Researcher: The target is a DUF2622 domain-containing protein, with this sequence: MASYTIRVELKDQTDRMRTELLFTMLDNGFSRSVVCERGFTYALPSNEFIYVGTEKIALLMNRIVMLISKFSDNPSVLVTRSDERCWSGLRVVHLE

The starting binder is a nanobody, numbered sequentially along its chain: QVQLVESGGGLVQAGDSLRLSCAASGRTSGTKLAGWFRQALGKEREFVAVIQLQEGYTYYTDSVKGRFTISRDNAKNTVYLQMNSLKPEDTAVYYCARDKRKYASLFGKEEAYGYWGQGTQVTVSS

Computed backbone of the complex, before any changes:
Amino acid sequence: MASYTIRVELKDQTDRMRTELLFTMLDNGFSRSVVCERGFTYALPSNEFIYVGTEKIALLMNRIVMLISKFSDNPSVLVTRSDERCWSGLRVVHLE
Amino acid sequence: QVQLVESGGGLVQAGDSLRLSCAASGRTSGTKLAGWFRQALGKEREFVAVIQLQEGYTYYTDSVKGRFTISRDNAKNTVYLQMNSLKPEDTAVYYCARDKRKYASLFGKEEAYGYWGQGTQVTVSS
């Protein structure tokens, strides 16, 4: 069980492509938020996601590239295994 | 097995507002997206707006951006399209749609949606 931070950059990103990325990642078990130790939820920066699971990092990266390739050519994808996260300036969100 | 029923269509004048409703019944637990499409006479059906039902993210086609607002009431299993500043070019049959369990990545395409309403007519006179 590992936690990963995923950063994506799309070539010539449009608002439509950004929304496609968002909906695709959410549908595939990726998260757009972090929760602090006090239970507040914060939105990640644009085009960043979190994945918690047992997938090996290289396989996870390959799967993300495959998903994004349906709507964007040659995406830039960075997957980092995260032991600890710290943040400042993120927006508090209220999920319904 | 989801049934969708649109309501709220009608005849209005340019500049008026109208609110469409789409009530869903049946087994909706697997649906993640709700969308609105429209079809003007003699044209192909086109994407209007979408909402991601759990987290509320939305997207709109350019021609309605700033004038239309999609929203949902998950307790009532209902999705709305608030249409402000209506123009004659908004005249169409409006359809609501829901995805069918397995999410397709192209939300603006009809193929992403497995459940459709029968449509409600919106007519905007000048």

How does it sit on the target?

Modeller: Every pose and outcome here comes from structure prediction rather than measurement. The binder's L33 in CDR1, V50, Q52 and Y57 in CDR2, and F107 in CDR3 gather around the target's F23, on a helix. Y57 also meets target L22 and L26, E55 rests against L26, and F107 reaches T19 and E20. Binder Y59 lies over target D15, R16 and T19. Salt bridges join binder K32 to target D27 and framework R72 to target E96.

Researcher: With that design as the baseline, what does E55→V + F107→W do?

Modeller: It ranks lower. Binder E55 lies against target L26 and F107 against T19, E20 and F23, but the variant cannot be placed reliably, so its contacts are unknown. Tryptophan may be too bulky there, though either mutation could be responsible.

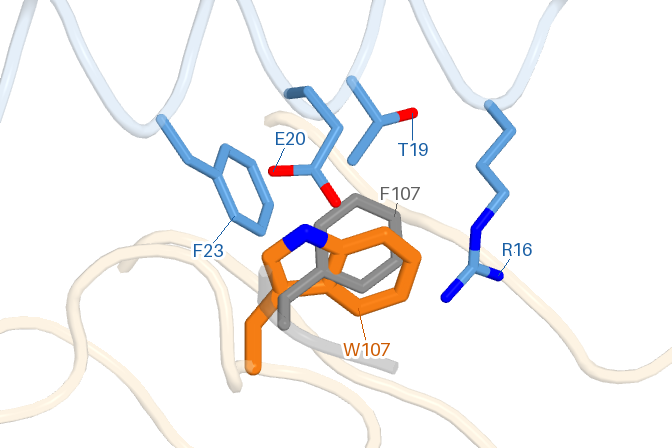
Binder F107→W beside target R16, T19, E20 and F23, with the old side chain gray, the new one orange and target residues blue. Each close-up shows one of several predicted models, with close polar atoms joined by dashes; the text follows the consensus of the predictions, so the two can differ.

Researcher: What about Q52→R?

Modeller: The predicted effect is positive, and this becomes the baseline. Glutamine meets only the target's F23. Arginine keeps that contact, extends to L26 and forms a salt bridge with D27. Its long stem and charged tip probably suit a hydrophobic patch bordered by an acid.

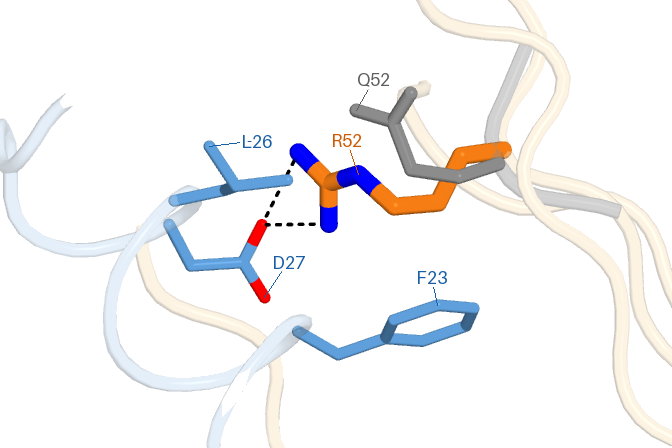
Binder Q52→R with target F23, L26 and D27.

Researcher: How does R52→K + Y57→K + L106→G fare?

Modeller: It ranks far lower. No dependable pose emerges to show what becomes of R52's bridge to target D27, Y57's packing against L22, F23 and L26, or L106's contact with E20 and F71. Putting a charge in place of a ring on a hydrophobic surface is a plausible cost, but this trial does not isolate it.

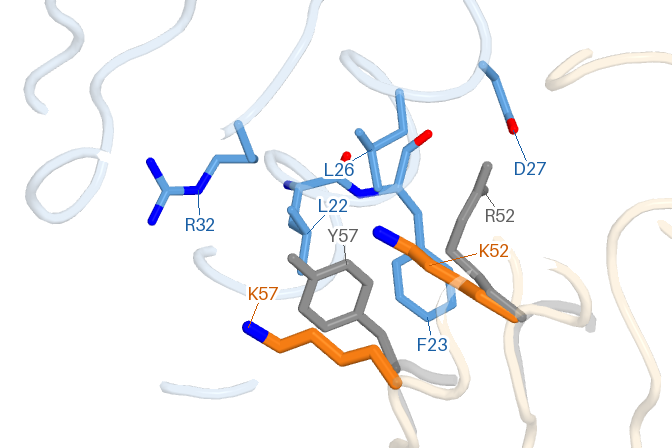
Binder Y57→K and R52→K, laid onto the earlier pose, with target L22, F23, L26, D27 and R32.

Researcher: And V50→I + Y59→F + L106→F?

Modeller: That underperforms in silico. Binder I50 only grazes target F23, where valine sits snugly. F59 keeps tyrosine's partners, and position 106 trades target F71 for R16 while keeping E20. Binder K65 gains a salt bridge to target D15, but F107 loses R16. The larger side chains may disturb the fit more than the bridge can repay.

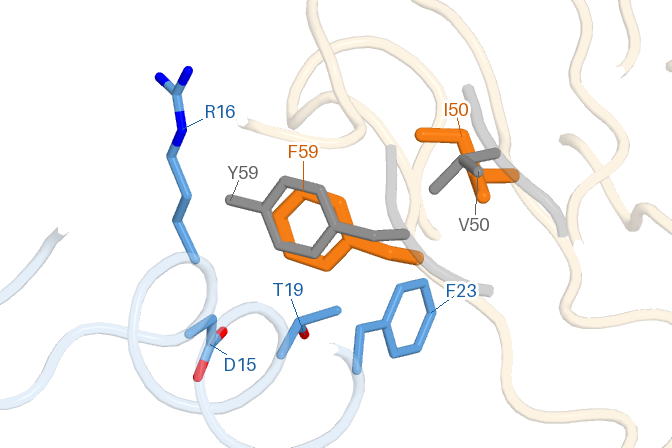
Binder Y59→F and V50→I with target D15, R16, T19 and F23.

Researcher: What happens with Y59→R alone?

Modeller: By the model, the design is far less likely to bind. Tyrosine covers target D15, R16 and T19, whereas the arginine variant has no trustworthy placement. The site may need a flat ring, and a positive charge near the target's R16 could add repulsion.

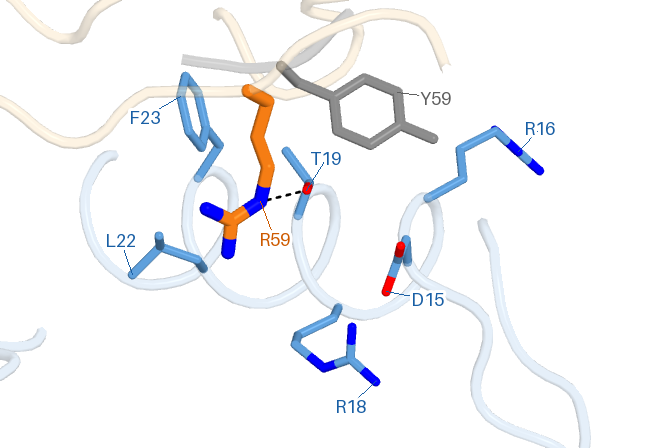
Binder Y59→R with target D15, R16, R18, T19, L22 and F23.

Researcher: How about Y57→V + Y103→K + G108→Q?

Modeller: The predicted effect is negative. Binder V57 retains target L22 and F23 but falls short of L26. K103 gives up tyrosine's faint contact with target D27 and N28. Q108 settles against target R16, which F107 loses, and binder K65 again bridges to D15. Reduced hydrophobic coverage at 57 may contribute, though the mutations cannot be separated.

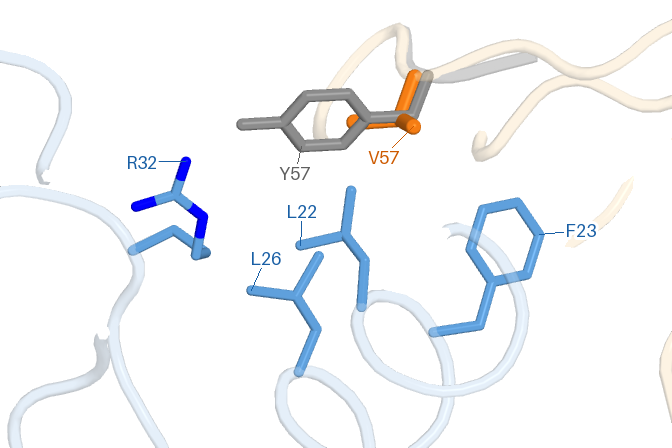
Binder Y57→V with target L22, F23, L26 and R32.

Researcher: What does R52→N do?

Modeller: It is predicted to destabilize the complex. Asparagine still meets the target's F23 but loses L26 and the salt bridge to D27. Like the original glutamine, it is shorter than arginine and neutral, suggesting that reach and charge matter here.

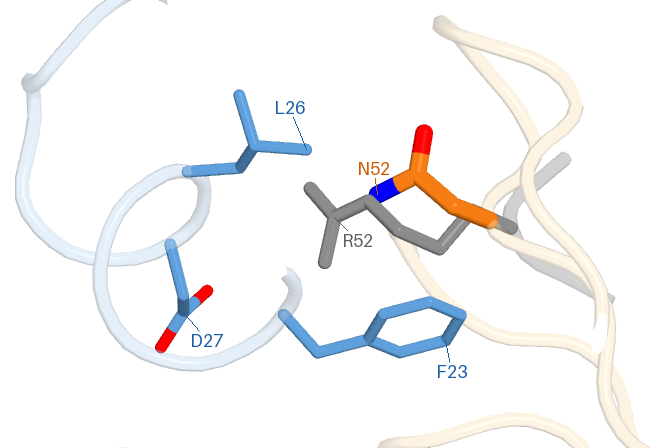
Binder R52→N with target F23, L26 and D27.

Researcher: And Y57→F + Y59→K?

Modeller: The pair ranks far lower. Binder F57 keeps target L22 and L26 but exchanges F23 for the target's R32. K59 holds only T19, losing D15 and R16. That echoes the arginine result at 59, although the shift at 57 may share the blame.

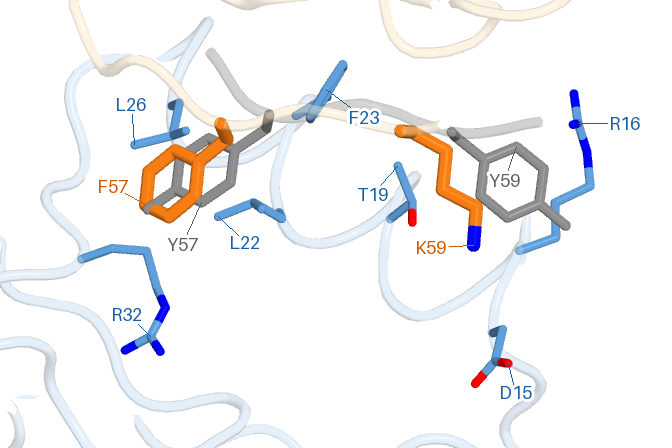
Binder Y57→F and Y59→K with target D15, R16, T19, L22, F23, L26 and R32.

Researcher: In CDR1, what comes of L33→W?

Modeller: The ranking is about the same, so the baseline keeps leucine. Tryptophan preserves the contact with target F23 and adds a hydrogen bond to D27, while binder Y57 loses its hold on F23. The gain and loss may cancel.

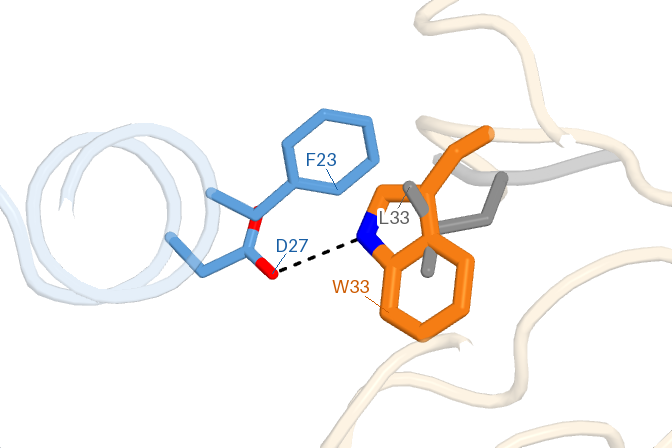
Binder L33→W with target F23 and D27.

Researcher: What about L33→I + Y59→V + S105→D?

Modeller: It underperforms by a wide margin in silico. In the baseline, L33 meets target F23, Y59 covers D15, R16 and T19, and S105 brushes E20 and D27. The variant's pose is too uncertain to compare. Removing the ring at 59 and placing an acid near target acids are both possible causes.

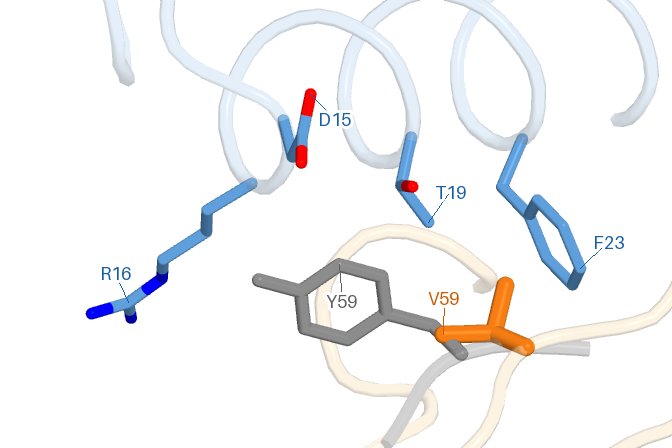
Binder Y59→V with target D15, R16, T19 and F23.

Researcher: How does K32→R + A104→T compare?

Modeller: It ranks higher, and both mutations join R52 in the baseline. Binder K32, bridged to target D27 at the start, only grazes it going into this trial; arginine restores the salt bridge. Position 104 goes from a faint touch on D27 to no lasting contact. Arginine's broad charged tip is the likelier explanation, but neither mutation is tested alone.

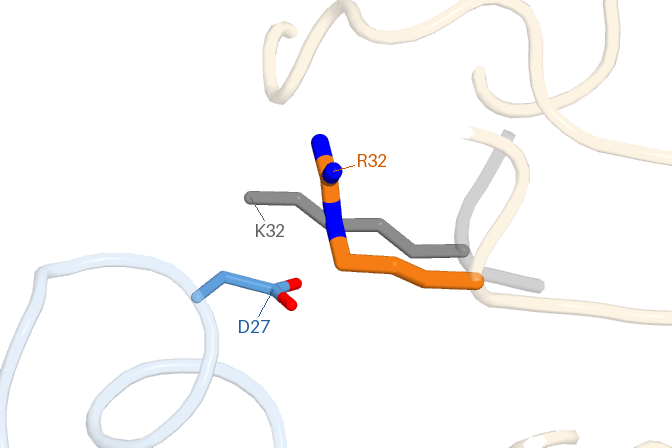
Binder K32→R with target D27.

Researcher: What does E55→G + G108→T give?

Modeller: A design less likely to bind, by the model. Binder position 55 loses target L26 and merely brushes E96. T108 rests more fully against target R16 than glycine does, while binder L106 loses F71. The lost packing may outweigh the addition.

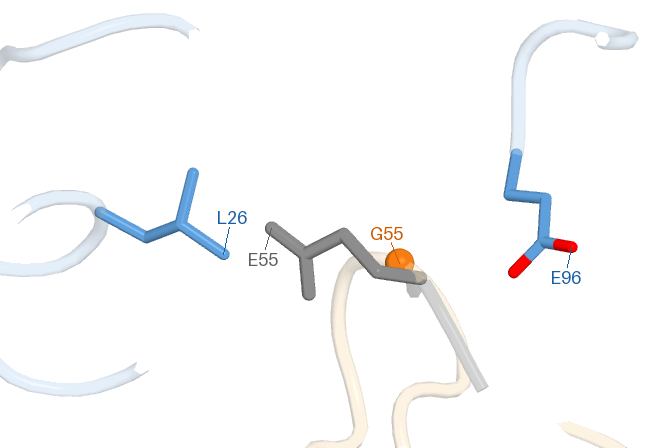
Binder E55→G with target L26 and E96.

Researcher: And E55→D + Y103→P?

Modeller: The predicted effect is strongly negative. Aspartate keeps the charge but is shorter and hardly reaches target L26. Binder Y103 lies against target D27 in this baseline, and proline only skims it. Proline also restricts the backbone and might reshape CDR3; the weakened contacts alone do not clearly explain so large a drop.

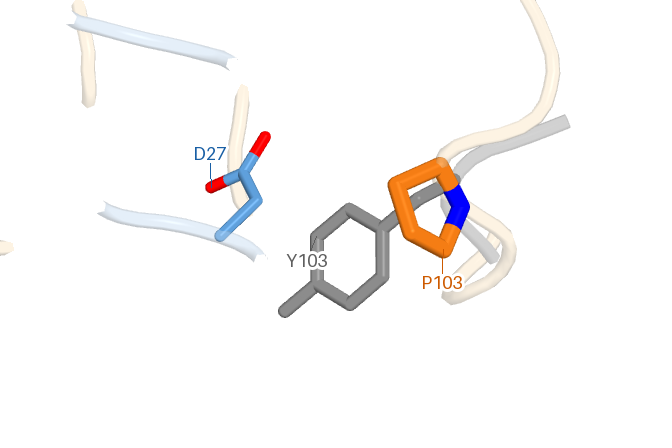
Binder Y103→P with target D27.

Researcher: What does E55→G do by itself?

Modeller: It ranks lower. Packing against target L26 again gives way to a glancing contact with E96, and here no other mutation is involved. Glutamate's carbon stem may usefully cover the leucine, or glycine may loosen CDR2.

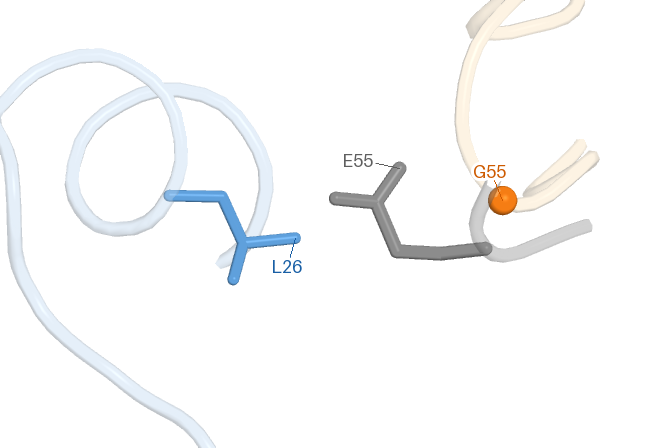
Binder E55→G with target L26.

Researcher: How about L106→G + G108→T + A112→R?

Modeller: The combination outperforms in silico and becomes the baseline. In CDR3, R112 forms a salt bridge to target D27, where alanine has no regular partner, and T108 firms up the contact with R16. G106 loses target F71 and keeps only a trace of contact with E20, while binder Y103 leaves D27. The new bridge plausibly offsets those losses, but the credit belongs to the set.

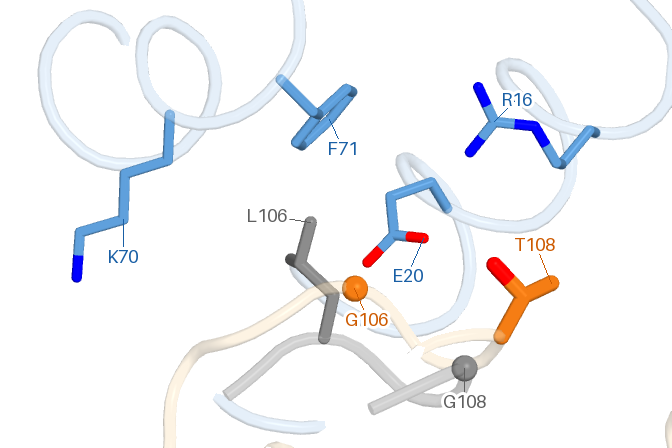
Binder L106→G and G108→T with target R16, E20, K70 and F71.

Researcher: What comes of G30→D + E55→G + Y103→S?

Modeller: The prediction is essentially unchanged, and the baseline stays. Binder positions 30 and 103 have no persistent target contact before or after. G55 loses target L26, and binder Y57 loses F23. The contacts do not explain why these losses are tolerated here.

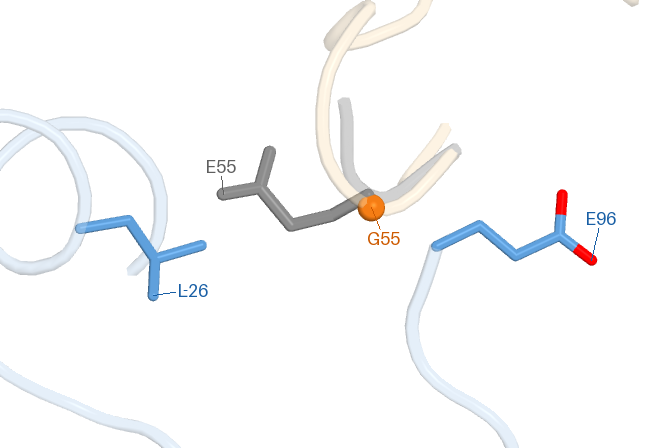
Binder E55→G near target L26 and E96.

Researcher: And L33→I + E55→G + R101→S?

Modeller: That is predicted to destabilize the complex. Binder I33 meets target F23 as leucine does, and position 101 has no consistent target partner either way. G55 again trades L26 for a light touch on E96. It is a reasonable suspect, though the previous trial suggests that its cost depends on the accompanying mutations.

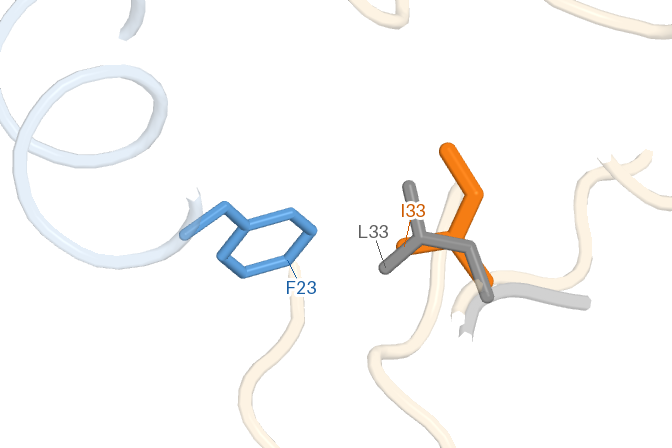
Binder L33→I with target F23.

Researcher: Which design is best overall?

Modeller: The one carrying K32→R + Q52→R + A104→T + L106→G + G108→T + A112→R. It ranks far higher than the start, with moderate confidence in its predicted interface.

Its sequence is: QVQLVESGGGLVQAGDSLRLSCAASGRTSGTRLAGWFRQALGKEREFVAVIRLQEGYTYYTDSVKGRFTISRDNAKNTVYLQMNSLKPEDTAVYYCARDKRKYTSGFTKEERYGYWGQGTQVTVSS

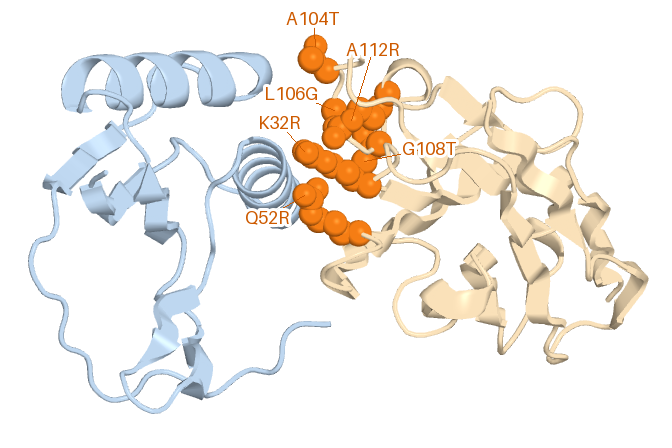
The whole final complex, with the target pale blue, the binder pale orange and side chains that differ from the start as orange spheres.

Researcher: What does this target want from a binder?

Modeller: The predictions favor a hydrophobic cradle for target F23, with positive charge directed at nearby D27. Binder L33, V50, Y57 and F107 form the cradle, and F107 also makes a backbone hydrogen bond with target E20. Arginines at binder 32, 52 and 112 pair with D27; the evidence is cleanest for R52, which also covers F23 and L26. Binder Y59 and T108 lie against target R16, E55 covers L26, and R72 keeps its bridge to E96.

They also favor keeping the tyrosines at 57 and 59, since every trial replacing either ranks lower, although most include other mutations. The changes to avoid, by the model, are a positive charge at 59, a short neutral side chain at 52 and, in most settings, a shortened side chain at 55.